Mutational analysis of a nanobody designed against bacterioferritin

The target was bacterioferritin from Bacillales: MDAKQALIDGLNEDLAYELSAINQYIYNAAVVSGLARLTLRNLFAKEAQDEMGHAQYLAEKIAALGGEPVVQPKPFSHSRNVKEMLEATIQAEIDTIDRYTERLEQADAVQDIELKTRLEDIIADETKHKEEMLRLLEDPRL

The starting nanobody, numbered sequentially rather than by an antibody scheme, was: QVQLVESGGGLVQPGRSLRLSCAASGYSYVIVTMAWYRQAPGKQRELVASISLSGSTNYADSVKGRFTISRDNGKNTVYLQMNSLKPEDTAVYYCNVRDGRYWGQGTQVTVSS

In silico complex, binder last:
């Protein structure tokens, strides 16, 4: 498999997970209840918008490289329990950071500097999301 | 790079206790879920217990009430307290993080008279 096709396949894996994250955050925003809803509804809704921006970029880039953007998100498990929501999100953010870090190597292999820059921005966004969720999880009232 | 080191296994008589520990090192992220699995000769590896960052636990039915999982987040260490050990608990016990991504080398637990 040549380096360009390997990159397209990787970006499509990333896109499928971004579509899953959008759906997960939409679900979380809709079902979060109790006192936690006062803060978490808007946080999850904002995160869904951020992941949509990542998905839009990835789909455009895949098409520009001559690939076919995937339309099917990865499946996800879900929960109405706030601690479980936060923990699942943290793990998904860690997994995403790893995937994009590996993708940086593929972007280097084809010398696509624009893609590399954007992937680094996405990694920064996901890192910020993870750190915020970790701080929220420290709330003893959850 | 990432290393999981189990300890605490051994040979014990039925009814006795063992405490396993597993320290994770070389890992740059927070560890959300830590788990113990076991594998007896000729059998599939099976989940024994898991514990999340916030302390939520899950246990295999065969060990509920006898085994207790706990963690020290400051040391990235997970423990398994195994009480009332039975011969059917004999297995190699493995530490796991990231839902199957990283595994320790395993520690042998043998329950025999």
């Amino acid at each position: 498999m040549d380096a360009k096709q390997a990159l397209i396949d990787g970006l499509n894996e990333d896109l499928a997970y971004e579509l899953s994250a959008i759906n997960q955050y939409i679900y979380n925003a809709a079902v979060v209840s109790g006192l936690a809803r006062l803060t978490l509804r808007n946080l999850f809704a904002k995160e869904a918008q951020d992941e949509m921006g990542h998905a839009q970029y990835l789909a455009e880039k895949i098409a520009a490289l001559g690939g076919e953007p995937v339309v099917q998100p990865k499946p996800f498990s879900h929960s109405r329990n706030v601690k479980e929501m936060l923990e699942a999100t943290i793990q998904a953010e860690i997994d995403t950071i790893d995937r994009y870090t590996e993708r940086l190597e593929q972007a280097d292999a084809v010398q696509d500097i624009e893609l590399k820059t954007r992937l680094e921005d996405i990694i920064a966004d996901e890192t910020k999301h993870k750190e915020e969720m970790l701080r929220l999880l420290e709330d003893p009232r959850l | 790079q990432v290393q999981l080191v189990e300890s605490g296994g051994g040979l014990v008589q039925p009814g006795r206790s063992l405490r396993l520990s597993c320290a994770a090192s070389g890992y740059s992220y927070v560890i959300v879920t830590m788990a113990w699995y076991r594998q007896a000769p000729g059998k599939q590896r099976e989940l024994v217990a898991s514990i999340s960052l916030s302390g939520s636990t899950n246990y295999a039915d065969s060990v509920k009430g006898r085994f207790t999982i706990s963690r020290d987040n400051g040391k990235n260490t997970v423990y398994l307290q195994m009480n009332s050990l039975k011969p059917e608990d004999t297995a190699v016990y493995y530490c796991n993080v990231r839902d199957g991504r990283y595994w320790g080398q395993g520690t042998q637990v043998t329950v025999s008279s």

All structures, and all gains, losses and ties described here, were computed rather than measured.

The first candidate, Y29I in CDR1, was far inferior to the starting design by the score. Tyr29 had lain against target Ile94, Ile97 and Asp98 and hydrogen-bonded to Asp98, whereas the mutant could not be placed reliably. Isoleucine has neither a ring nor a polar group, and either loss may have mattered.

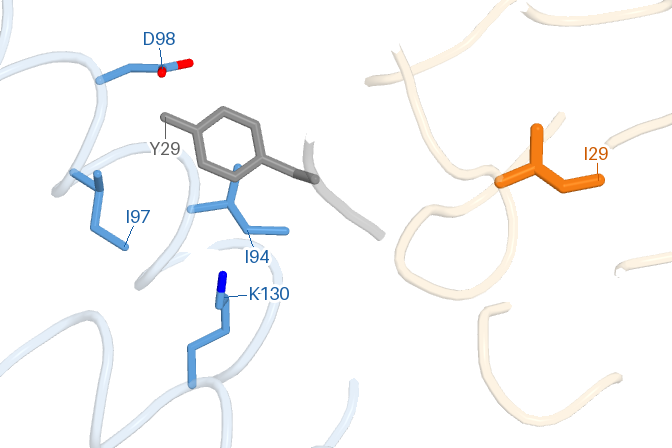
Y29I overlaid on the earlier pose, with the old side chain gray, the new one orange and target Ile94, Ile97 and Asp98 blue. These views use one predicted model apiece and draw its polar contacts as dashes; only those that persist from model to model count as bonds in the text.

Combining V30I in CDR1 with L53V and S54T in CDR2 also gave a far inferior candidate. Val30 and Leu53 had touched target Leu134 and Leu137, respectively, and Ser54 had hydrogen-bonded to target Glu87 through both backbone and side chain. No dependable binding mode emerged, and none of these conservative mutations could be blamed individually.

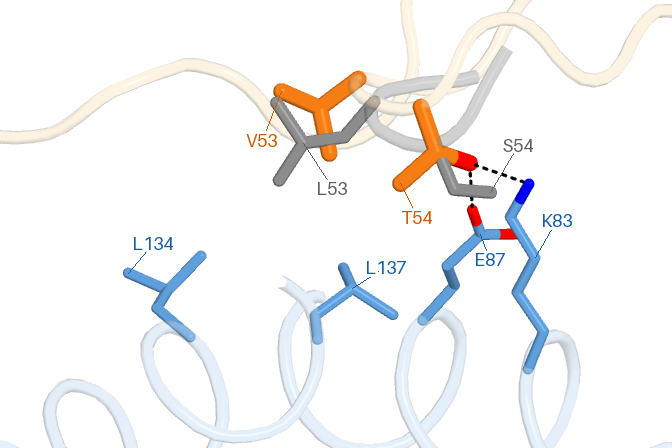
S54T and L53V near target Lys83, Glu87, Leu134 and Leu137.

Y29H was superior by the score and became the best design so far. Like tyrosine, His29 contacted target Ile94 and hydrogen-bonded to Asp98, although packing against Ile97 was lost, as was the salt bridge from binder Arg101 to target Asp98. Together with Y29I, this suggested that a polar ring suited this partly hydrophobic, partly acidic patch, but the contacts did not explain the advantage over tyrosine.

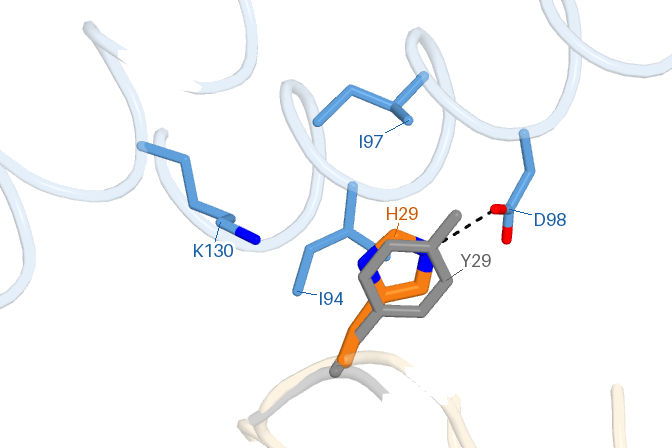
Y29H beside target Ile94, Ile97 and Asp98.

Adding T33Y in CDR1 produced a superior candidate, which was carried forward. Thr33 had made no stable contact, whereas Tyr33 rested against target Glu87 and Gln91 and hydrogen-bonded to the backbone of Ala88. The longer side chain probably reached helical surface that threonine could not.

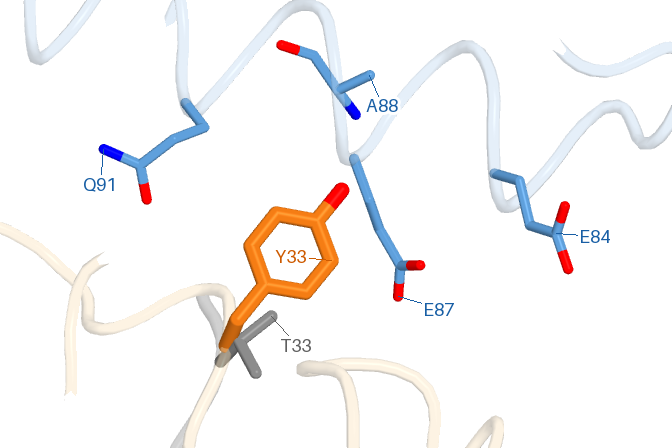
T33Y with target Glu87, Ala88 and Gln91.

The candidate with L53I, S54W and the CDR3 mutation R98H scored as far inferior to the best design so far. Ile53 lost the contact with target Leu137. Trp54 spread over target Lys83, Glu87, Leu137 and Leu142 and bonded to the Leu137 backbone, but gave up serine's hydrogen bonds to Glu87. His98 made a hydrogen bond to target Asp95 in place of salt bridges to Asp95 and Asp98, and binder His29 no longer packed against the latter. The added bulk apparently did not offset these losses.

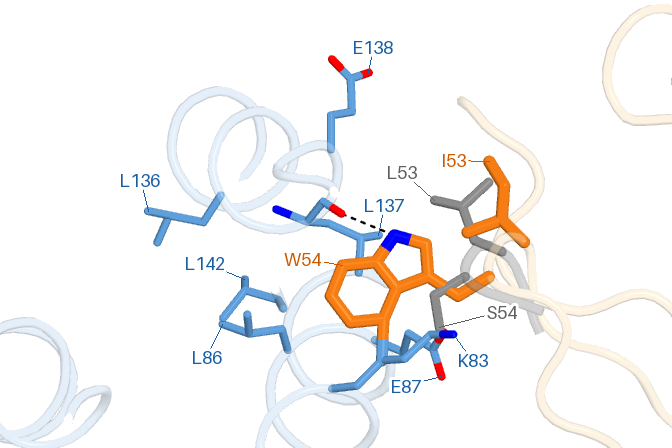
S54W and L53I among target Lys83, Glu87, Leu137 and Leu142.

Y27K in CDR1, together with S52G and L53D in CDR2, was likewise far inferior. Tyr27 had only grazed target Gln91 and Ile94, Ser52 had hydrogen-bonded to target Glu87, and Leu53 had met target Leu137. The mutant's placement was uncertain. Removing a hydroxyl and adding a negative charge near a glutamate were plausible causes, but neither was tested alone.

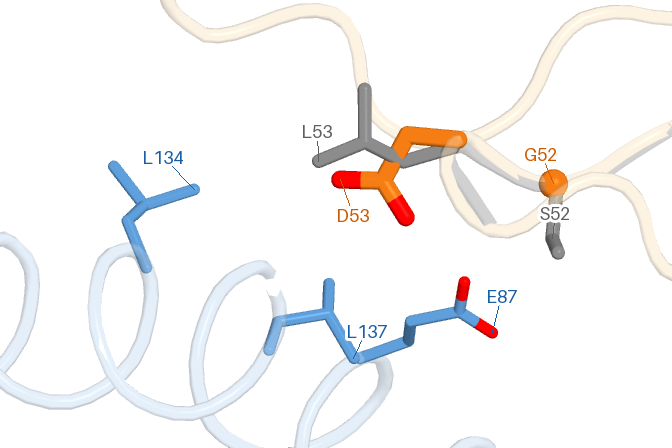
L53D and S52G overlaid on the earlier pose, with target Glu87, Leu134 and Leu137.

The reversions H29Y and Y33T, made with R98N, proved far inferior by the score. They removed the histidine at target Ile94 and Asp98, the tyrosine at target Glu87 and Gln91, and the arginine's salt bridges, and no reliable complex was predicted. Two earlier gains had been undone, but Asn98 probably contributed too, being the only difference from the starting design.

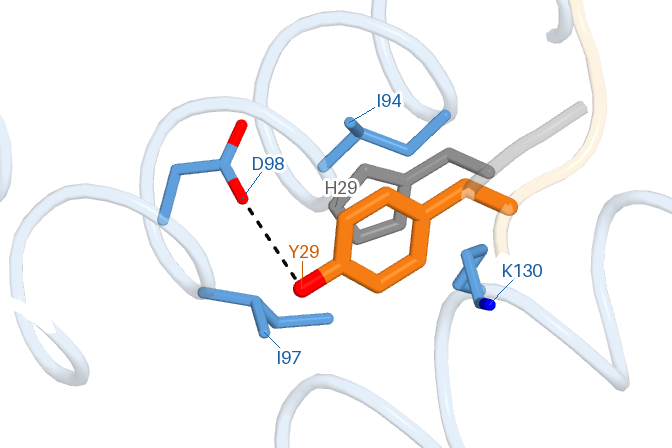
H29Y next to target Ile94, Ile97 and Asp98.

R98G alone was superior and was retained. Binder Arg98 had formed salt bridges with target Asp95 and Asp98, while Gly98 merely brushed target Gln91. However, binder Asp99 now packed against Gln91, and binder Arg101 regained its bridge to target Asp98. A small, flexible residue may have let the rest of CDR3 settle against the helix.

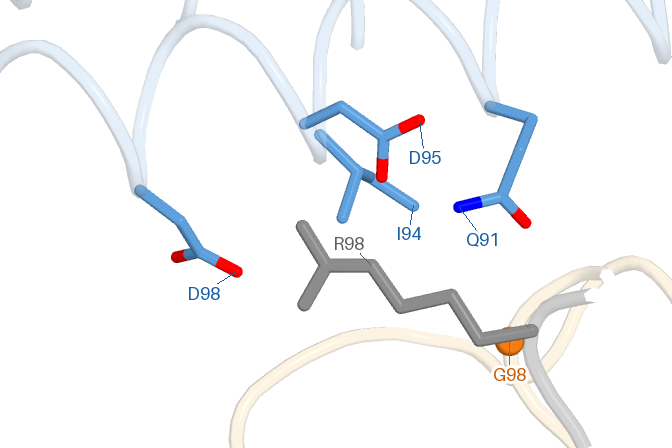
R98G facing target Gln91, Asp95 and Asp98.

By the score, the combination of Y27R, G98P and D99G was far inferior. Pro98 lay against target Gln91, but Arg27 and Gly99 made no lasting contact, so the packing supplied by Asp99 disappeared. Target Asp98 also lost its packing with binder His29 and its bridge to binder Arg101. An altered CDR3 backbone was one possible cause, although the mutations were not separated.

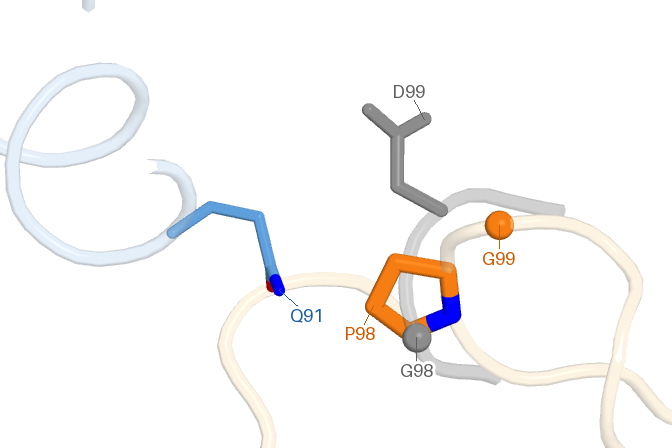
G98P and D99G near target Gln91.

The single mutation S54P yielded a far inferior candidate. Pro54 touched target Lys83, Glu87 and Leu137, but the hydrogen bonds to Glu87 were gone, and binder Val32 and Leu53 lost their packing with target Gln91 and Leu137, respectively. Proline has neither a hydroxyl nor a backbone NH, so the result suggested that packing could not replace hydrogen bonding here. Its rigidity may also have distorted CDR2.

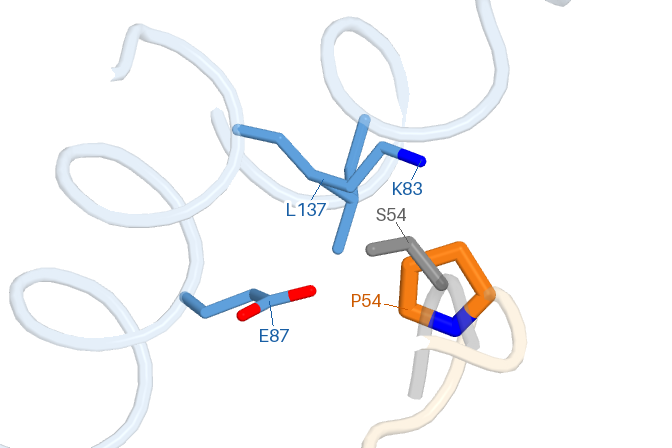
S54P beside target Lys83, Glu87 and Leu137.

R101K in CDR3 was about level with the best design so far and was not adopted at this step. Lysine formed the same salt bridge to target Asp98 as arginine, implying that either positive side chain could serve.

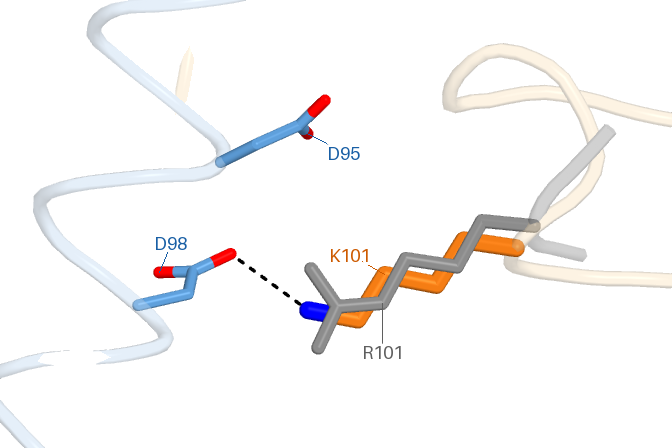
R101K with target Asp95 and Asp98.

When R101K was joined by S56G and N58K in CDR2, the candidate was superior, and all three were kept. Lys101 maintained the bridge to target Asp98, positions 56 and 58 had no persistent target contact before or after, and binder Leu53 lost its packing with target Leu137. Since R101K alone had been neutral, the gain presumably involved one or both CDR2 mutations, but the contacts did not account for it.

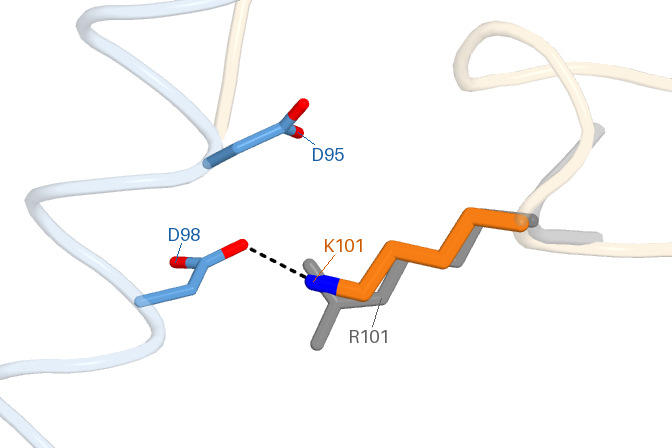
R101K in the triple mutant, near target Asp95 and Asp98.

Against this new best, Y33S was inferior by the score. Ser33 retained neither tyrosine's packing against target Glu87 and Gln91 nor its bond to the Ala88 backbone. As with the original threonine, a hydroxyl on a short side chain seemed unable to span the gap.

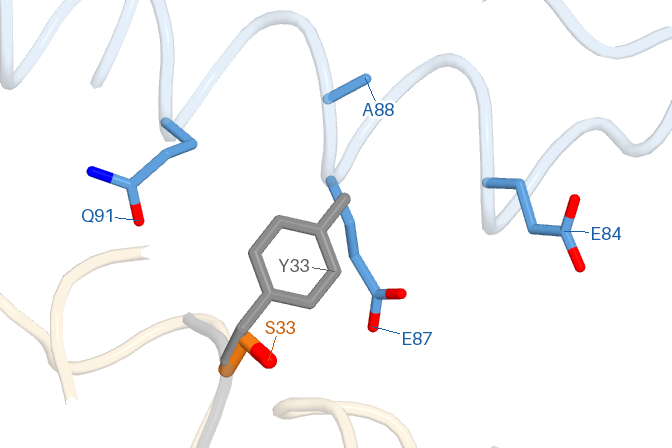
Y33S opposite target Glu87, Ala88 and Gln91.

Y33D was also inferior. The same tyrosine contacts were lost, and Asp33 placed a negative charge close to target Glu87. Repulsion may have added to the cost, although serine had fared similarly without it. Binder Leu53 recovered its contact with target Leu137, which evidently did not compensate.

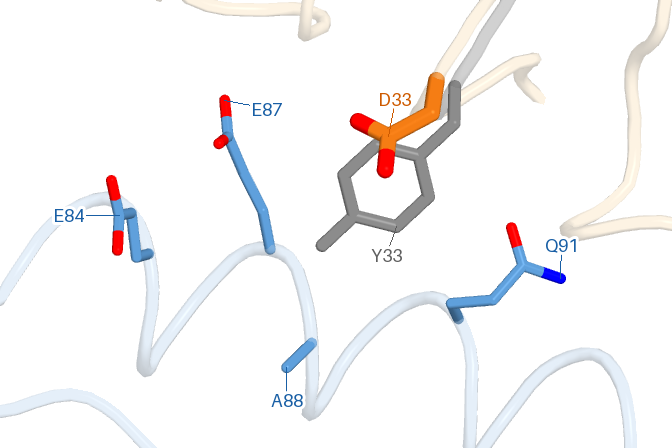
Y33D with target Glu84, Glu87, Ala88 and Gln91.

A candidate carrying H29S, Y33R and S52T was far inferior by the score. His29 had by then contacted target Ile94, Ile97 and Asp98; Ser29 kept only Ile94 and hydrogen-bonded to target Lys130 instead of Asp98. Arg33 found no stable partner despite the nearby acidic residues, and binder Asp99 lost its packing with target Gln91. Thr52 preserved the bond to target Glu87, so removal of the two CDR1 rings was the likelier, though unproven, cause.

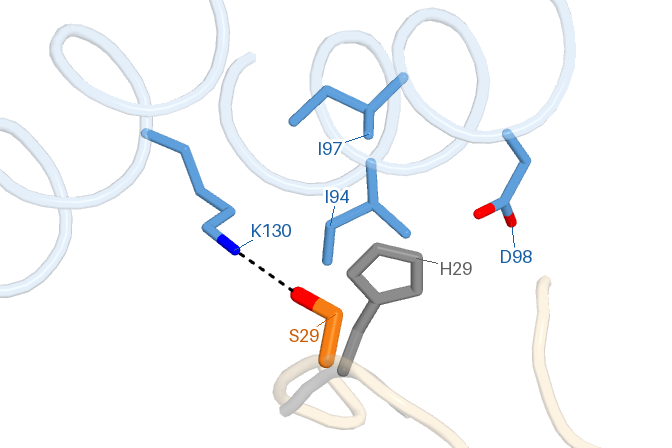
H29S among target Ile94, Ile97, Asp98 and Lys130.

The best design overall carried Y29H, T33Y, S56G, N58K, R98G and R101K. It was far superior to the starting design by the score, and its interface was predicted with confidence. Its sequence was: QVQLVESGGGLVQPGRSLRLSCAASGYSHVIVYMAWYRQAPGKQRELVASISLSGGTKYADSVKGRFTISRDNGKNTVYLQMNSLKPEDTAVYYCNVGDGKYWGQGTQVTVSS

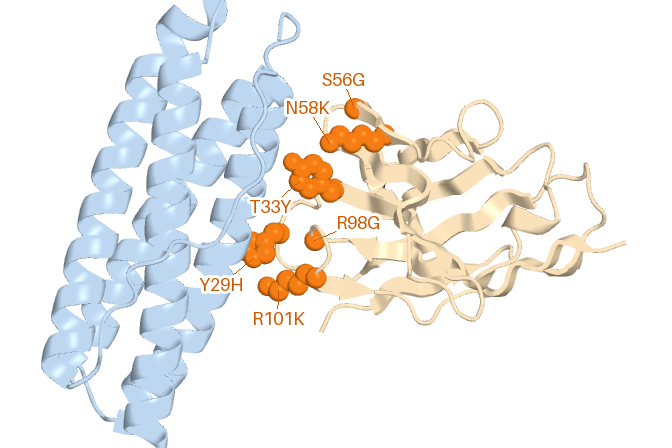
The final complex, with the target pale blue, the binder pale orange and side chains that differ from the start as orange spheres.

Overall, the predictions favored a binder that combined ring packing with polar contacts along the target helix from Glu87 to Asp98. In CDR1, they favored a hydrogen-bonding ring at position 29, preferably histidine, against target Ile94, Ile97 and Asp98, and tyrosine at 33 to reach target Glu87, Ala88 and Gln91. Binder Val30 and Val32 supplied further packing, though neither was tested alone. In CDR2, Ser52 and Ser54 provided small hydrogen-bond donors for target Glu87. In CDR3, glycine was preferred at 98, with Asp99 against target Gln91 and lysine or arginine at 101 paired with target Asp98. The predictions disfavored isoleucine at 29, short or acidic side chains at 33, and replacements at 54 that traded the hydrogen bonds to target Glu87 for packing.